# A helical minibinder against hepatic and glial cell adhesion molecule

We began with an 81-residue minibinder that laid two helices across the strands and loops of its target, the Ig-like V-type domain of human hepatic and glial cell adhesion molecule.

Target: VNITSPVRLIHGTVGKSALLSVQYSSTSSDRPVVKWQLKRDKPVTVVQSIGTEVIGTLRPDYRDRIRLFENGSLLLSDLQLADEGTYEVEISITDDTFTGEKTINLTVD

Starting design: SRLVDIFRRFARFAQDAYDNFDPDDDELLERALRLLEGLHRKMERRARRVGDERERRELARILEDFRAVLRMFAEQLARNN

A model of the two together, with the target as the first chain:
């Protein structure tokens, strides 16, 4: 899996949205396994999915504020100051020989 | 190997999902278990195509770790009934 992103740094505004935009490509047609994390001293899992289906429970502070797209992009709405940080996505497919990883930095003012 | 690394990431993925579950939402628990069981079956099929015996043994150990997470999900769902 190869992941690309047009941006490495996004400047967000409190109350607005940030699109953590990525795209991936793979030689496999299997559904992707996707994990987004906010990288802190202890990483915070933002969302996990298989294909377009979210697995597990979203944290209360994300529940109504995130949308995960088929291309792996993450929309974070109603930005808060605490949302600032480094986000990492991992995308894997069982028949692909590579895991894709990408980071995007988000500032919130 | 790269396949071993991918399988380790899948096992961690399953563990993270379990660590973040809401015990009060049986529908999400059932969905997570179903989807992770599907992933486990795909992993098993992929591992059977590996010819190298040492690699196959390492993949089998990871598959057992993944199955242990599936058992934890199933046990939690049973306790909720």
């Amino acid at each position: 899996v190869n992941i690309t992103s047009p941006v490495r740094l996004i400047h967000g505004t409190v109350g607005k949205s940030a699109l953590l935009s990525v795209q991936y490509s793979s030689t496999s047609s299997d559904r992707p396994v996707v994990k987004w994390q906010l990288k802190r001293d202890k990483p915070v899992t933002v969302v996990q999915s298989i294909g377009t289906e979210v697995i597990g429970t979203l944290r209360p502070d994300y529940r109504d504020r995130i949308r995960l797209f088929e291309n792996g992009s993450l929309l974070l709405s109603d930005l808060q100051l605490a949302d600032e940080g480094t986000y990492e996505v991992e995308i894997s497919i069982t028949d692909d020989t590579f895991t894709g990883e990408k980071t995007i930095n988000l500032t919130v003012d | 190997s790269r396949l071993v690394d991918i399988f380790r990431r899948f096992a961690r993925f399953a563990q993270d999902a379990y660590d973040n579950f809401d015990p009060d939402d049986d529908e999400l628990l059932e969905r997570a278990l179903r989807l992770l069981e599907g992933l486990h079956r795909k992993m098993e099929r992929r591992a059977r195509r590996v010819g190298d015996e040492r690699e196959r043994r390492e993949l089998a150990r990871i598959l057992e770790d993944f199955r242990a997470v599936l058992r934890m999900f199933a046990e939690q769902l049973a306790r909720n009934n």

On the binder's first helix, F10 and F13 covered the surface around target V33, while R9 and D16 formed salt bridges. The second helix brought L35, L36 and L39 against a hydrophobic patch that included target I50 and I55.

All structures here were computed, and every judgment about binding came from a prediction of the interface, with nothing measured. Each variant made one change to the template, meaning the best design up to that point.

## R to P at position 2

Changing R to P at position 2 had a neutral predicted effect. Arginine had rested against target F98, and proline reached both T97 and F98, while binder A17 lost its contact with target I55. We kept the template.

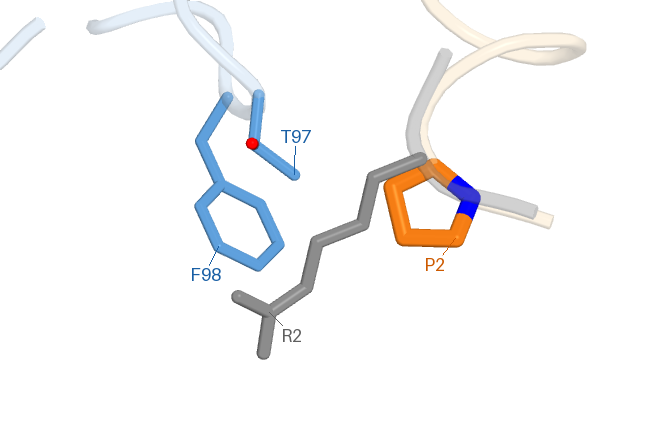
R to P at position 2, with the old side chain in gray, the new one in orange, and target T97 and F98 in blue. Here and below, any dashes link polar atoms that lie close in one sampled model; the description keeps to bonds found in a majority of the models.

## F to Q at position 13

The change from F to Q at position 13 was predicted to diminish binding, so F13 stayed. Phenylalanine had touched target V33, K35, Q48, S49, I50 and I55. Glutamine retained only the K35 contact and a backbone hydrogen bond with Q48, and binder L36 also lost target I55. A new hydrogen bond from binder N20 to target T57 did not compensate. Most likely, a flexible polar side chain was a poor substitute for a ring covering hydrophobic surface.

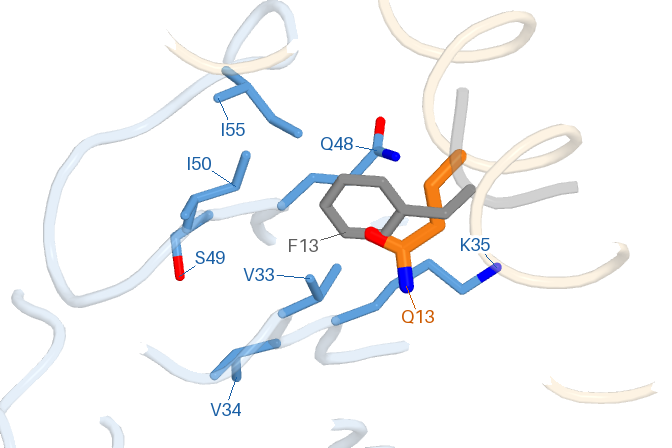
F to Q at position 13, shown with target V33, K35, Q48, I50 and I55.

## A to V at position 17

With A to V at position 17, predicted binding held steady. Valine kept alanine's contacts and pressed against target Q48, and the second helix gained contacts with target E53 and I55. Binder D22, however, let go of target T57. The gains and losses may have cancelled, and the template stood.

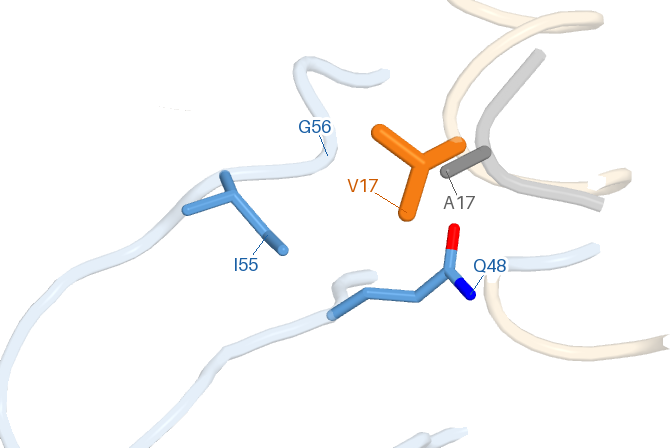
A to V at position 17, beside target Q48, I55 and G56.

## R to H at position 49

Swapping R to H at position 49 made little predicted difference. Arginine's salt bridge with target D95 disappeared, and histidine found no lasting partner. Either that bridge contributed little, or new contacts, including a hydrogen bond from binder R46 to the target T94 backbone, made up for it. We retained R49.

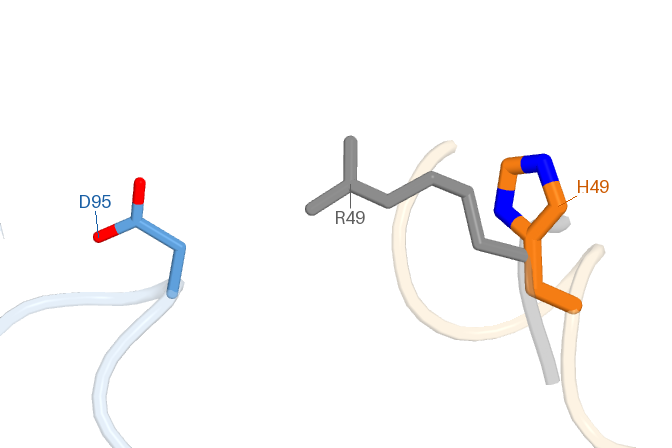
R to H at position 49, shown with target D95.

## R to Y at position 2

The predicted effect of R to Y at position 2 was neutral. Like proline, tyrosine added target T97 to the existing F98 contact, while binder R49 lost its bridge to target D95. An aromatic ring seemed to offer no net advantage here, and the template was unchanged.

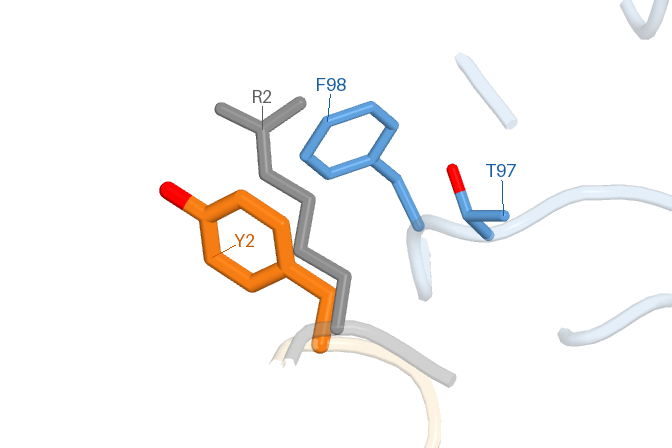
R to Y at position 2, beside target T97 and F98.

## I to M at position 6

Changing I to M at position 6 was predicted to boost binding. Isoleucine had leaned on target T97 and F98. Methionine reached T94 instead, and binder L3 took up the contact with target T97. Its longer, unbranched side chain may have followed the shape of this target loop more easily, and methionine generally suits helices well. This variant became the template.

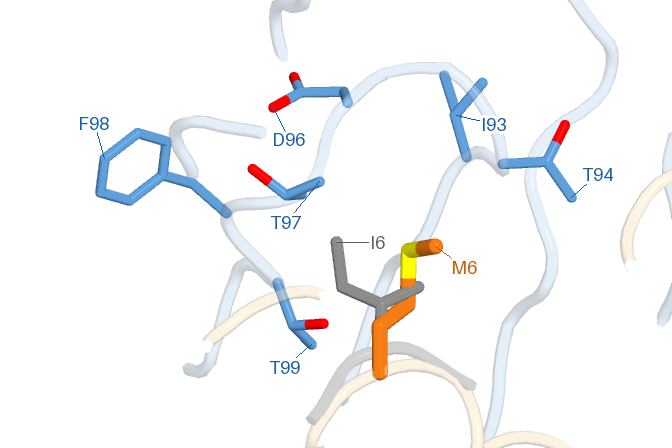
I to M at position 6, along the target loop containing T94, T97 and F98.

## D to A at position 22

On the M6 template, D to A at position 22 left predicted binding about the same. Alanine in this binder loop preserved both the touch on target T57 and the backbone hydrogen bond, suggesting that neither needed the carboxylate. We did not carry the change forward.

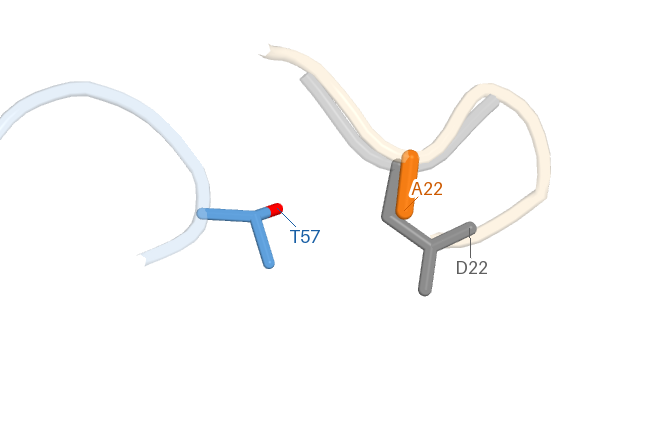
D to A at position 22, beside target T57.

## A to R at position 32

For A to R at position 32, the predicted effect was strongly negative. Alanine, on the second helix, had only grazed target G56. Arginine lay against target I55 and G56 and hydrogen-bonded to the G56 backbone and to T57, and further contacts appeared elsewhere.

These gains did not explain the result. Perhaps fitting a large charged group into a small space cost more, in crowding and lost hydration, than the contacts returned. A32 stayed.

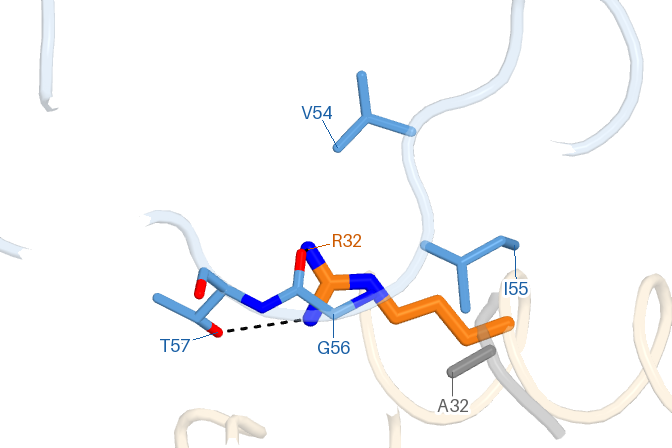
A to R at position 32, shown with target V54, I55, G56 and T57.

## L to A at position 28

Trimming L to A at position 28 was neutral in the prediction. Leucine had sat against target G56 and T57, which alanine scarcely reached. That contact apparently carried little weight, and we kept the template.

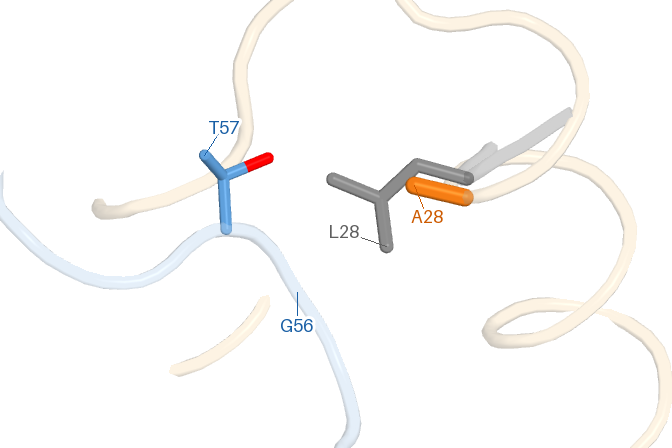
L to A at position 28, beside target G56 and T57.

## R to P at position 2, with M6

On this template, R to P at position 2 was predicted neither to boost nor to diminish binding. Proline added target T97 to the F98 contact, and binder R9 drew against target E101, but binder L3 lost target T97. It looked like an even trade, and R2 remained.

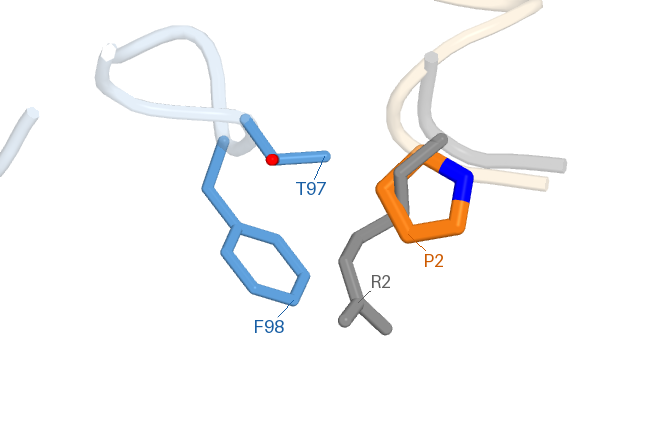
R to P at position 2 on the M6 template, with target T97 and F98.

## F to L at position 10

The change from F to L at position 10 had a positive predicted effect. Leucine kept the ring's contacts with target V33 and S92 but gave up T94. Meanwhile, binder M6 gained target S92 and F98, and binder L3 exchanged its touch on target T97 for a hydrogen bond between their backbones. A smaller hydrophobic residue may have let the start of the helix settle closer. The template now carried M6 and L10.

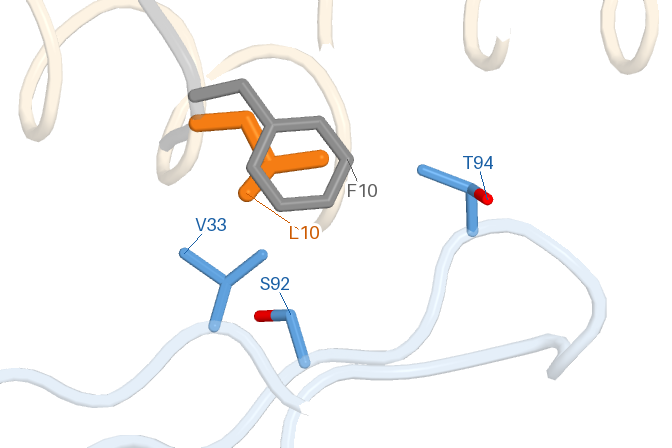
F to L at position 10, shown with target V33, S92 and T94.

## D to K at position 22

Reversing a charge with D to K at position 22 hardly moved predicted binding. Aspartate had touched and hydrogen-bonded to target T57, whereas lysine made no consistent contact. This link therefore seemed dispensable, and the template stood.

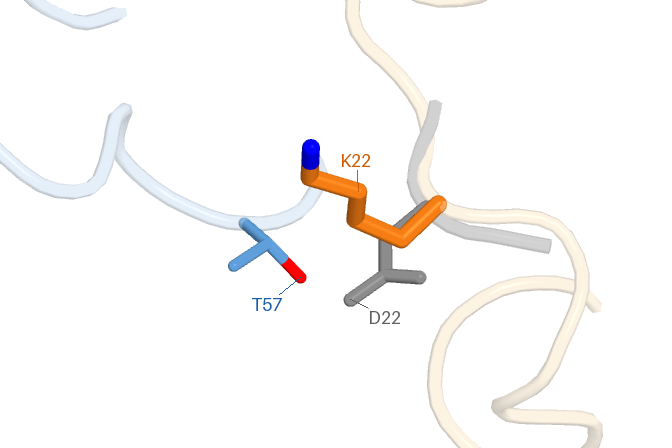
D to K at position 22, shown with target T57.

## R to T at position 9

For R to T at position 9, the predicted effect was neutral. Arginine had formed salt bridges with target E90 and E101 and touched T99, while threonine only brushed E90, S92 and T99. Salt bridges compete with water and often yield little net energy, which may have applied here. We kept R9.

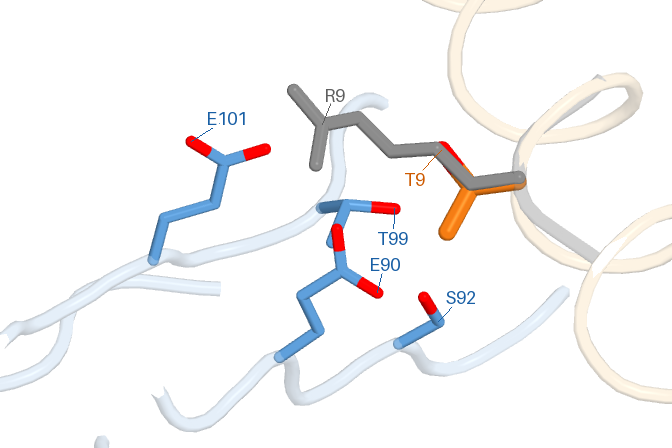
R to T at position 9, with target E90, S92, T99 and E101.

## R to P at position 2, with M6 and L10

Here R to P at position 2 again left predicted binding level. Proline touched target T97 as well as F98, but binder M6 lost target F98 and binder L10 lost target S92. Once more the local gain may have been offset nearby, and the change was set aside.

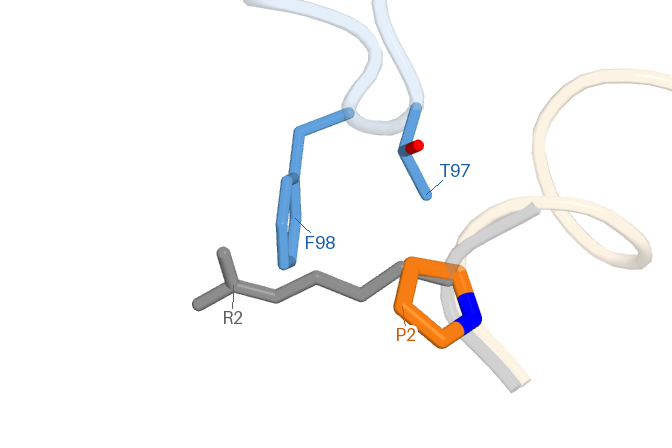
R to P at position 2 on the M6 and L10 template, with target T97 and F98.

## F to Q at position 21

Changing F to Q at position 21 had no appreciable predicted effect. The ring had only skimmed target T57, and glutamine made no stable contact. Binder D22, L28 and L35 lost contacts with target T57, G56 and I55, respectively, at no evident net cost. The template remained.

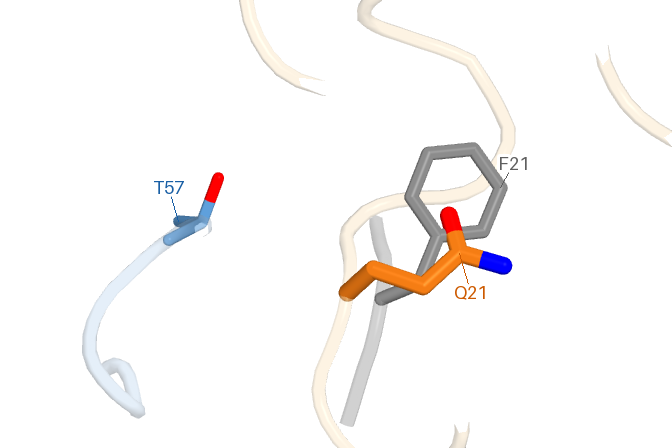
F to Q at position 21, shown with target T57.

## D to L at position 16

Predicted binding was about the same after D to L at position 16. The salt bridge with target K35 gave way to nonpolar contact with K35 and Q48. Leucine may have recovered along their hydrocarbon stems what was lost in charge pairing. We retained D16.

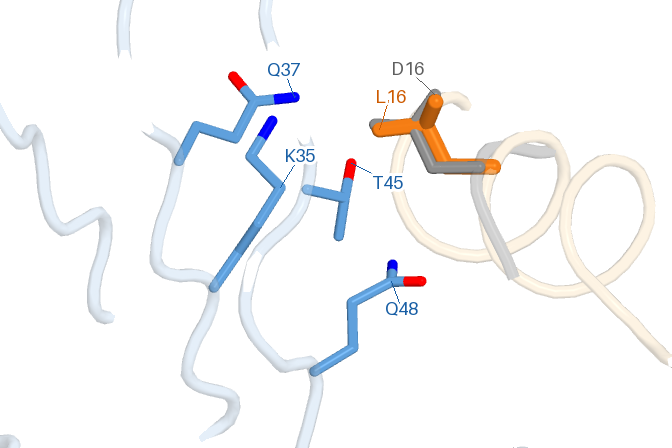
D to L at position 16, with target K35, Q37, T45 and Q48.

## F to T at position 21

The change from F to T at position 21 was predicted to boost binding. Like phenylalanine, threonine made only glancing contact, here with target G56 and T57. Elsewhere, binder N20 gained a backbone-to-backbone hydrogen bond with target T57 and binder R31 a salt bridge with target E53, although binder L28 lost target G56.

Since glutamine had been neutral, removing the ring was probably not enough. Threonine's short, branched side chain may have favored a loop shape that positioned its neighbors better. This variant became the template.

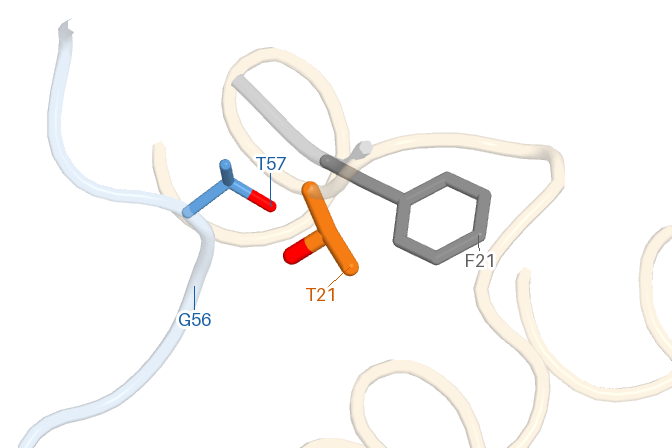
F to T at position 21, beside target G56 and T57.

## I to M at position 6, F to L at position 10 and F to T at position 21

The best design combined these three changes. Its interface was modelled with confidence, and its predicted binding was far better than that of the start.

Final design: SRLVDMFRRLARFAQDAYDNTDPDDDELLERALRLLEGLHRKMERRARRVGDERERRELARILEDFRAVLRMFAEQLARNN

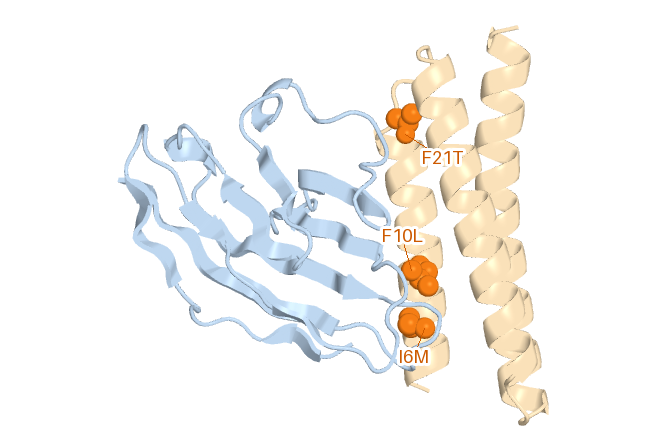
The final complex, with the target in pale blue, the binder in pale orange and the changed side chains M6, L10 and T21 as orange spheres.

So what did this target want? The predictions favored a hydrophobic center, with aromatic F13 on the binder covering target V33, I50 and I55, flanked by leucines from the second helix that were never varied. They preferred flexible methionine at binder position 6 against the target's T94 loop, leucine over phenylalanine at position 10, and threonine at loop position 21. Binder positions 2, 9, 16, 17, 22, 28 and 49 tolerated the changes tried, even when a salt bridge was lost.

The changes to avoid, by these predictions, were polar glutamine in place of the ring at position 13 and, above all, bulky, charged arginine at position 32, where small alanine suited the surface by target I55 and G56.